# Designing an antibody against a PA domain-containing protein

The target is a PA domain-containing protein from Actinomycetota, possibly a single domain of it.

Target sequence: MASQALVGKVGTVITAIRGGERAGEVRLMLGGMAHYYLAYAATAIAAGAQILVINNRGARQIDVEPWPVEEGS

The binder is an antibody Fv with a heavy chain (HC) and a light chain (LC), each numbered sequentially.

Starting design: VH: EVQLVQSGAEVKKPGSSVKVSCKASGGSFSYRQISWVRQAPGQGLEWMGAIIPKYRIINYAQKFQGRVTITADESTSTAYMELSSLRSEDTAVYYCARSKKPRSGLHYWGQGTLVTVSS VL: NFMLTQPHSVSESPGKTVTISCTRSSGSIGSDNVQWYQQRPGSAPTTVIYENKKRPSGVPDRFSGSIDSSSNSASLTISGLKTEDEADYYCQSSDYETNESIFGGGTKLTVL

The two are predicted to dock like this:
Amino acid sequence: MASQALVGKVGTVITAIRGGERAGEVRLMLGGMAHYYLAYAATAIAAGAQILVINNRGARQIDVEPWPVEEGS
Amino acid sequence: EVQLVQSGAEVKKPGSSVKVSCKASGGSFSYRQISWVRQAPGQGLEWMGAIIPKYRIINYAQKFQGRVTITADESTSTAYMELSSLRSEDTAVYYCARSKKPRSGLHYWGQGTLVTVSS
Amino acid sequence: NFMLTQPHSVSESPGKTVTISCTRSSGSIGSDNVQWYQQRPGSAPTTVIYENKKRPSGVPDRFSGSIDSSSNSASLTISGLKTEDEADYYCQSSDYETNESIFGGGTKLTVL
């Protein structure tokens, strides 16, 4: 069964997410290893941006939201 | 600048509950993880759980599952930790702490709240 | 979950170098980031190392972090020891399967 542990993880967009049901691709680092998922979001998210996983659809498909970059001090 | 200000010290009887608040200022509250860590007198740090307020993504340490409830109020930028069925070994300083992103470090710490459980 | 084991105490003279170890009991130390916290008596902890080896702004470069996969451990190294470095030090990592955060037992550093 797909682990609910994916929800709450932060990852990086590899192929831009176009919004709606038009997937992009994200990379999550799990156990020190890169894992790639098809990713969906309400709005477009550019490659290189950080994202937060908010839902696991299963079959290596996830829903994500932008993870805002916090400015350094 | 991020600041975390916690509610004041409490003295509680065994079997009761305590609810500690943590008011954040500076930075984004809703999209940042707030963690709760406690420290018994003379002991080490012990993680209790965490929340990302916007999405109500909550994780609890297995040890506290069923006794701890972590919540957040976005309108007041305040996180809460409630621990029920208190026992004397729950006497500790309870800290809230905030990270810039999950699993990357607790960069901002509240001042701590002493909870004393005694009969 | 795994455990992170630290020595109970270490001591060293001003100007010298000390290394505090943090050994992971099961699974690889490389599975998640390791952080290090400094706590002086009566104060909240502060971060001295995050993401294995990064220093927050304001932390001097004499603090360094490292990972050793062969011993399944992380280390905090403090060179040029100062009396102000006397504190408790905790390592911390996460269990990516449970999303729990795990602290080491802590190390009391005494600067003689």

The site spans target strands bearing Gly8, Lys9, Val10 and Leu52, and loops around Gly31 and Trp67. Binder residues always carry HC or LC; all others are the target's. Every structure and outcome here is a model's prediction, plausible but untested by experiment.

## 1. HC Tyr31 and HC Arg32

How do glutamine in place of HC Tyr31 and glycine in place of HC Arg32 affect complex formation? It is predicted to be disfavoured, so the starting design stays.

HC Tyr31 rests on Pro68, while HC Arg32 hydrogen-bonds to that proline's backbone and forms a salt bridge with Glu70. The variant cannot be placed reliably, and either mutation could be responsible.

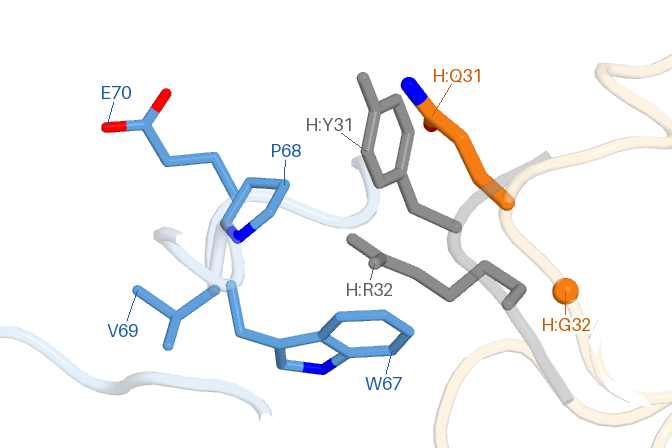
Glutamine and glycine in place of HC Tyr31 and HC Arg32, near Pro68 and Glu70, with old side chains gray, new ones orange and target residues blue. Here and below, any dashes link polar atoms that lie close in one sampled model; the description keeps to bonds found in a majority of the models.

## 2. LC Glu97

Does leucine in place of LC Glu97 gain or lose affinity? The variant gains predicted affinity and becomes the running best.

Glutamate grazes Ala5; leucine grazes both Ala5 and Met1. These nonpolar neighbours may prefer an uncharged side chain, though such faint contacts explain little.

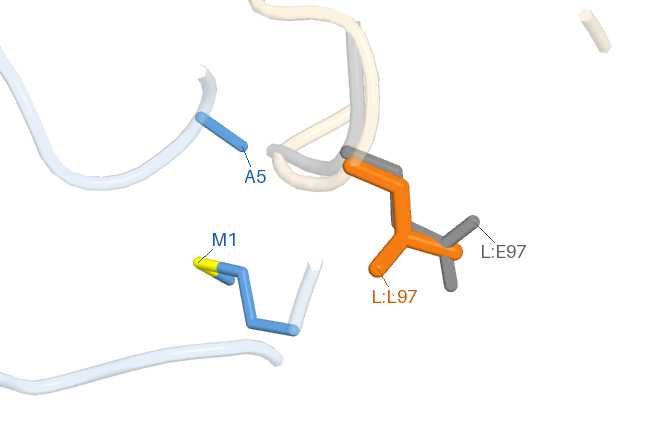
Leucine in place of LC Glu97, near Met1 and Ala5.

## 3. HC Ile57

Would a variant with threonine in place of HC Ile57 bind better or worse? Far worse, the model predicts, so isoleucine stays.

Isoleucine lies against Val7, Gly8 and Leu52, whereas the variant has no dependable pose. Smaller, polar threonine probably covers this hydrophobic patch poorly.

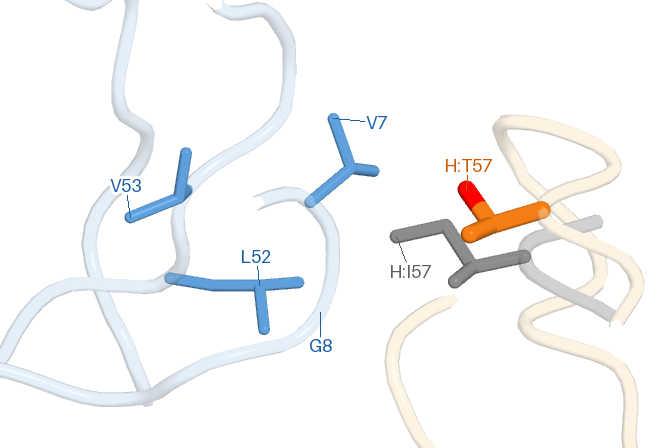
Threonine in place of HC Ile57, near Val7, Gly8 and Leu52.

## 4. HC Lys101

What does asparagine in place of HC Lys101 do to complex formation? It is predicted to favour it, and the mutation is kept.

Lysine only brushes Val10, Gln50 and Trp67, and asparagine makes no lasting contact. The benefit may be indirect: HC Arg98 gains a salt bridge with Glu70 as HC Lys100 stops packing there, and LC Leu97 settles against Met1.

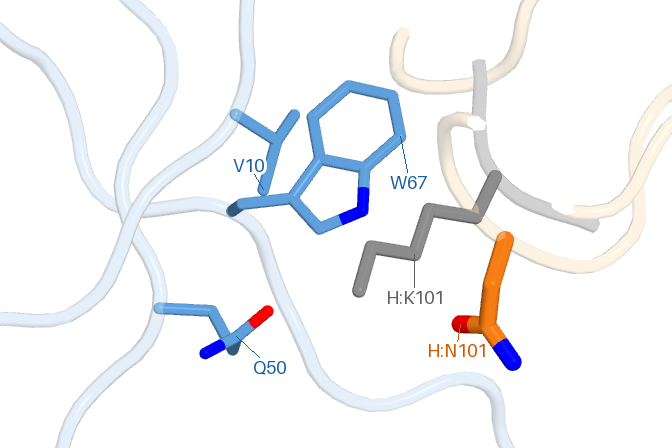
Asparagine in place of HC Lys101, near Val10, Gln50 and Trp67.

## 5. LC Tyr96

Does affinity rise or fall with leucine in place of LC Tyr96? Predicted affinity falls sharply, and tyrosine stays.

Tyrosine lies against Met1, Leu30 and Gly31, and its backbone hydrogen-bonds to Lys9. With leucine, no convincing complex emerges, suggesting that hydrophobicity alone cannot replace the broad, flat ring.

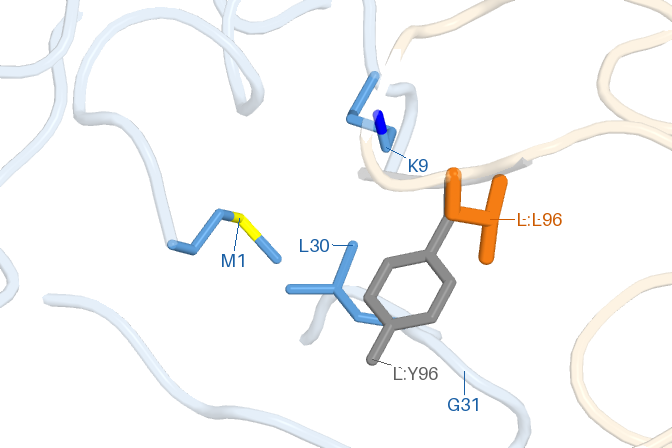
Leucine in place of LC Tyr96, overlaid on the earlier design's pose, near Met1, Lys9, Leu30 and Gly31.

## 6. HC Arg103 and LC Asp95

Would a variant with glutamate in place of HC Arg103 and asparagine in place of LC Asp95 bind the target better or worse than the running best? It is predicted to bind better, and both mutations are carried forward.

HC position 103 trades a light touch on Met29 for one on Val10, and LC position 95 has no stable contact either way. Elsewhere, HC Ile52 gains packing against Trp67 and LC Tyr96 loses it against Met1. These shifts do not clearly explain the gain.

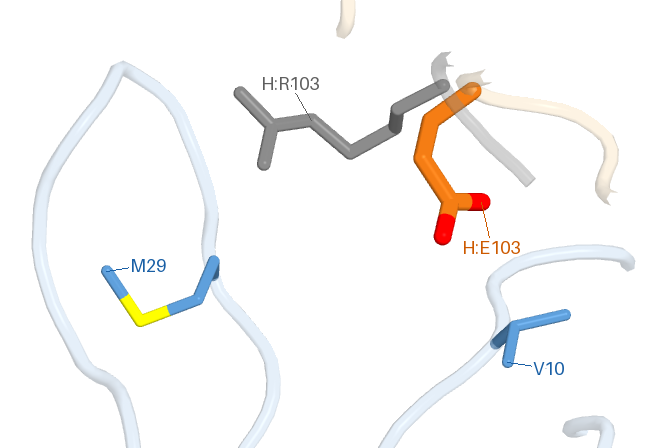
Glutamate in place of HC Arg103, near Val10 and Met29.

## 7. HC Gln33 and HC Lys100

How does complex formation respond to tyrosine in place of both HC Gln33 and HC Lys100? It is predicted to be favoured, making this the running best.

The glutamine has no lasting contact, and the lysine only skims Trp67 and Glu70. Now HC Tyr33 hydrogen-bonds to the Gly8 backbone. HC Tyr100 lies against Trp67 and Val69, hydrogen-bonding to Gln50 and, through its backbone, to Trp67. Neighbours adjust, with HC Asn101 replacing HC Pro102 against Val10. Tyrosine's combination of ring and hydroxyl plausibly suits this mixed surface, but neither mutation can be credited alone.

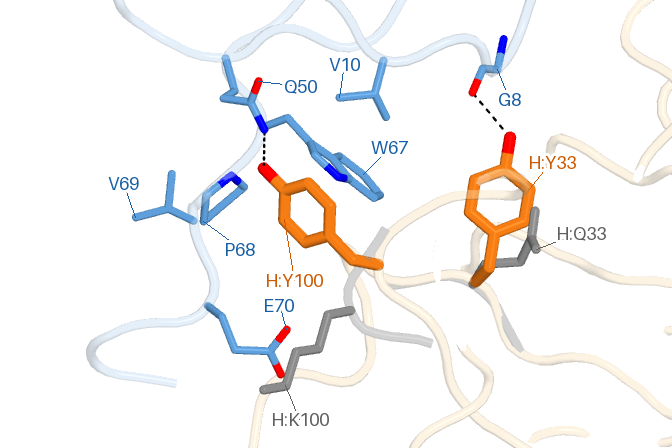
Tyrosines in place of HC Gln33 and HC Lys100, near Gly8, Gln50, Trp67 and Val69.

## 8. HC Arg32

Is affinity gained or lost with lysine in place of HC Arg32? The variant loses modelled affinity and is set aside.

Arginine hydrogen-bonds to Ser73 and the Pro68 backbone; lysine merely brushes Trp67, although HC Tyr100 picks up a bond to Pro68. Since the charge is unchanged, arginine's reach and multiple hydrogen-bond donors probably matter.

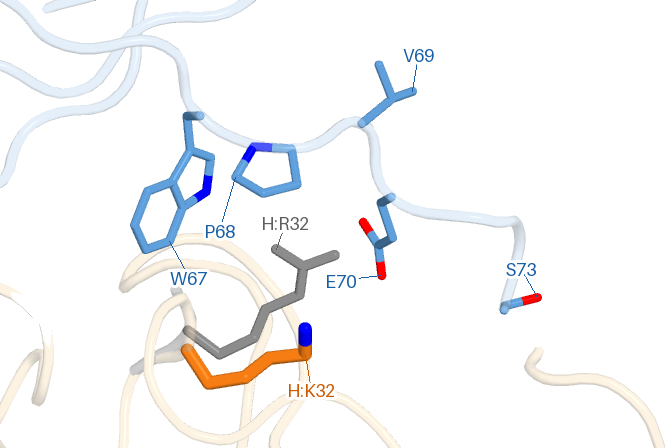
Lysine in place of HC Arg32, near Trp67, Pro68 and Ser73.

## 9. HC Tyr33 and LC Asn99

Would a variant with asparagine in place of HC Tyr33 and isoleucine in place of LC Asn99 bind better or worse? It is expected to bind far worse, so neither is kept.

HC Asn33 lacks tyrosine's bond to Gly8. LC Ile99 gives up hydrogen bonds to Lys9 and the Ala5 backbone for glancing contacts. Either loss could be decisive, and a new salt bridge from HC Glu103 to Lys9 does not appear to compensate.

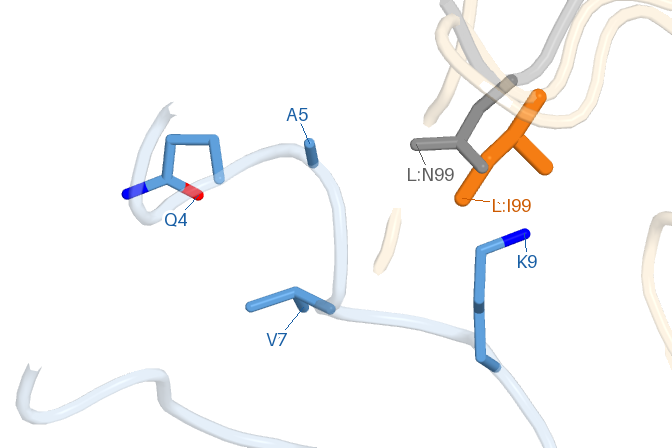
Isoleucine in place of LC Asn99, near Ala5, Val7 and Lys9.

## 10. HC Tyr100 and LC Tyr96

What happens to complex formation with phenylalanine in place of HC Tyr100 and glutamate in place of LC Tyr96? It is predicted to be strongly disfavoured; both tyrosines stay.

HC Phe100 retains the packing but cannot hydrogen-bond to Gln50. LC Glu96 still meets Lys9 and Leu30, but exchanges packing on Gly31 for a hydrogen bond to its backbone. Losing the LC ring would fit variant 5, though the two effects are not separated.

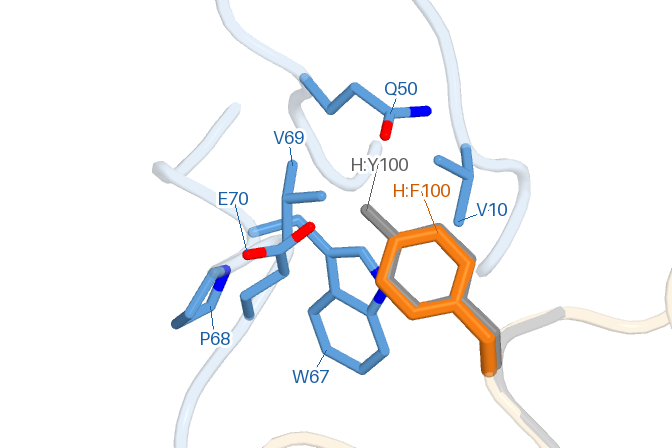
Phenylalanine in place of HC Tyr100, near Gln50, Trp67 and Val69.

## 11. HC Arg32 and LC Gly30

Do tyrosine in place of HC Arg32 and serine in place of LC Gly30 raise or lower affinity? Computed affinity drops steeply, and both are discarded.

HC Tyr32 engages Glu71 instead of bonding to Pro68 and Ser73. LC Ser30, like glycine, just skims Gly31 and Gly32. Variant 8 makes arginine's loss a likely cause, but serine may also restrict its loop.

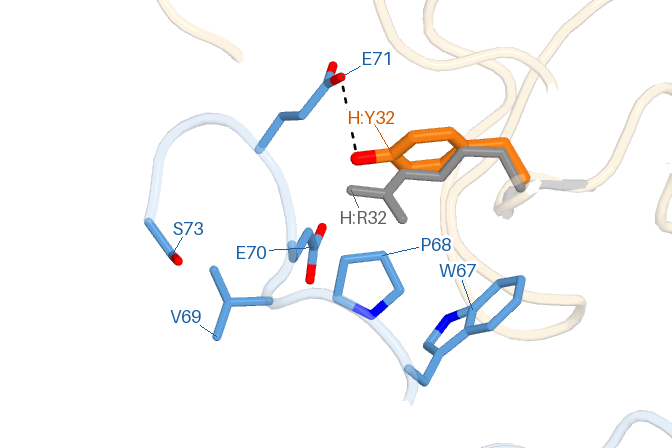
Tyrosine in place of HC Arg32, near Pro68, Glu71 and Ser73.

## 12. LC Tyr96

Would a variant with phenylalanine in place of LC Tyr96 bind better or worse? Neither: it is predicted to bind about as well, so the running best stands.

Phenylalanine preserves the backbone bond to Lys9 and the packing against Leu30 and Gly31, and also reaches Met1. Given leucine's result, the ring seems important and the hydroxyl dispensable.

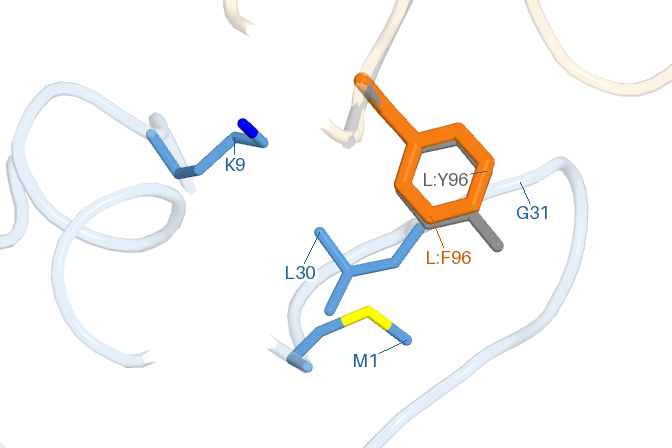
Phenylalanine in place of LC Tyr96, near Met1, Lys9, Leu30 and Gly31.

## 13. LC Ser31

How does glycine in place of LC Ser31 affect complex formation? It is predicted to leave it essentially unaffected, and serine stays.

Packing against the target's Gly31 disappears, but the hydrogen bond to Gly32 survives. That bond joins two backbones, which may explain why the side chain matters little.

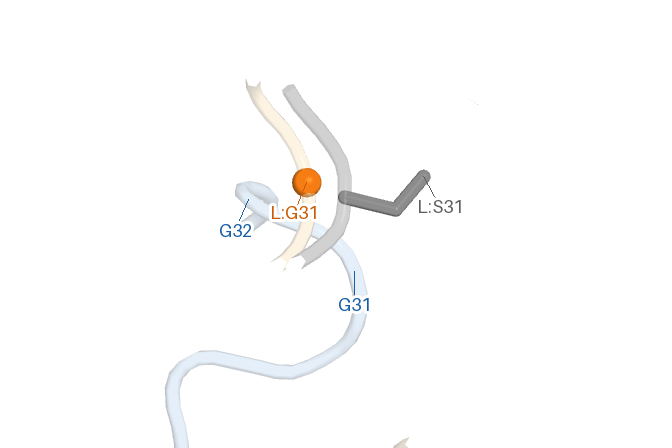
Glycine in place of LC Ser31, near the target's Gly31 and Gly32.

## 14. HC Tyr31

Does arginine in place of HC Tyr31 gain or lose affinity? Neither; predicted affinity is conserved, and tyrosine remains.

Both residues lie against Trp67 and Pro68. Arginine's long chain and flat tip can apparently supply comparable packing.

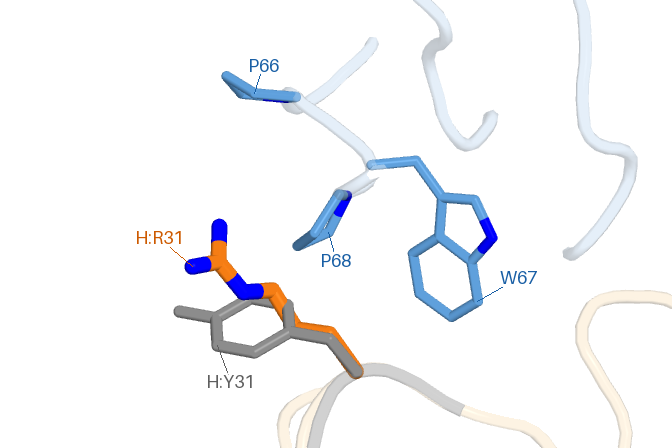
Arginine in place of HC Tyr31, near Trp67 and Pro68.

## 15. HC Gly27

Would a variant with isoleucine in place of HC Gly27 bind better or worse? About the same, according to the model, so it is not adopted.

Glycine makes no consistent contact and isoleucine scarcely reaches Glu71, suggesting a tolerant position at the rim.

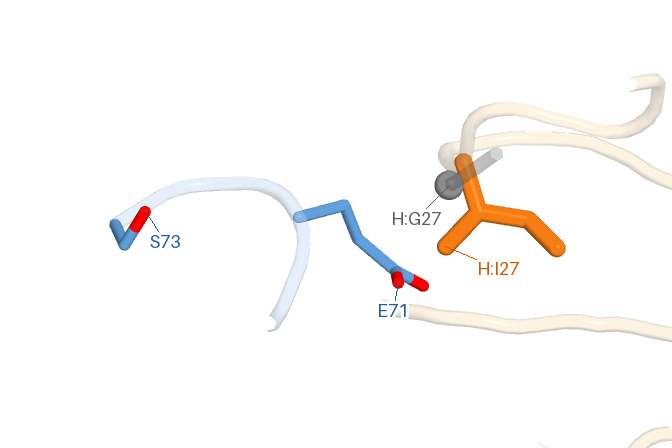
Isoleucine in place of HC Gly27, near Glu71 and Ser73.

## 16. HC Ser28 and LC Leu97

What do leucine in place of HC Ser28 and phenylalanine in place of LC Leu97 do to complex formation? Little change is predicted, and neither is kept.

Unlike serine, HC Leu28 rests on Pro68, while LC Phe97 grazes Ala5 as leucine does. HC Tyr100 loses its packing against Val69, perhaps offsetting the new contact.

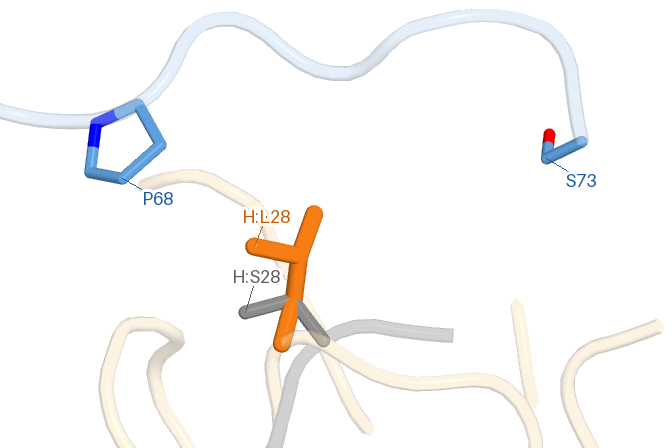
Leucine in place of HC Ser28, near Pro68 and Ser73.

## What this target wants

The overall best is variant 7, predicted to bind far better than the start, with a confidently modelled interface. It carries HC Tyr33, HC Tyr100, HC Asn101, HC Glu103, LC Asn95 and LC Leu97.

Final design: VH: EVQLVQSGAEVKKPGSSVKVSCKASGGSFSYRYISWVRQAPGQGLEWMGAIIPKYRIINYAQKFQGRVTITADESTSTAYMELSSLRSEDTAVYYCARSYNPESGLHYWGQGTLVTVSS VL: NFMLTQPHSVSESPGKTVTISCTRSSGSIGSDNVQWYQQRPGSAPTTVIYENKKRPSGVPDRFSGSIDSSSNSASLTISGLKTEDEADYYCQSSNYLTNESIFGGGTKLTVL

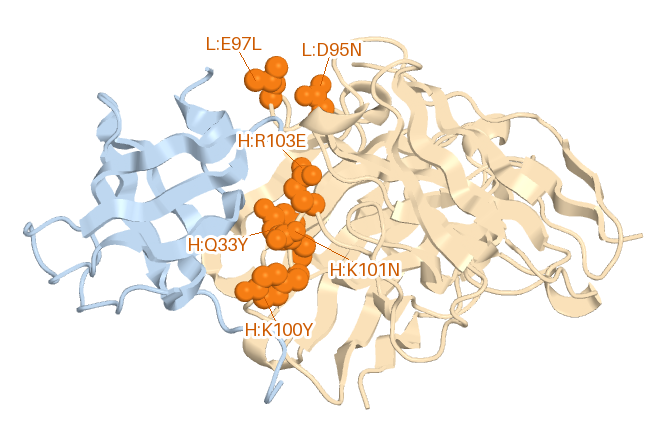
The final complex, with the target pale blue, the binder pale orange and side chains that differ from the start as orange spheres.

The predictions favour hydrophobic cover over Val7, Gly8 and Leu52, supplied by HC Ile57 alongside the unvaried HC Ile52 and HC Tyr55. They also favour an aromatic ring at LC position 96 against Leu30 and Gly31, and arginine at HC position 32 to bond with the Pro68 backbone.

Paired mutations support, less directly, HC Tyr33 reaching Gly8, HC Tyr100 spanning Gln50 and Trp67, and LC Asn99 bonding to Ala5 and Lys9. At HC position 101 and LC position 97, the neutral residues tried fare better than the charged originals.

The predictions argue against putting a small polar residue at HC position 57, removing the ring at LC position 96, or replacing HC Arg32, even with lysine. Extra hydrophobic bulk at the rim brings no predicted gain.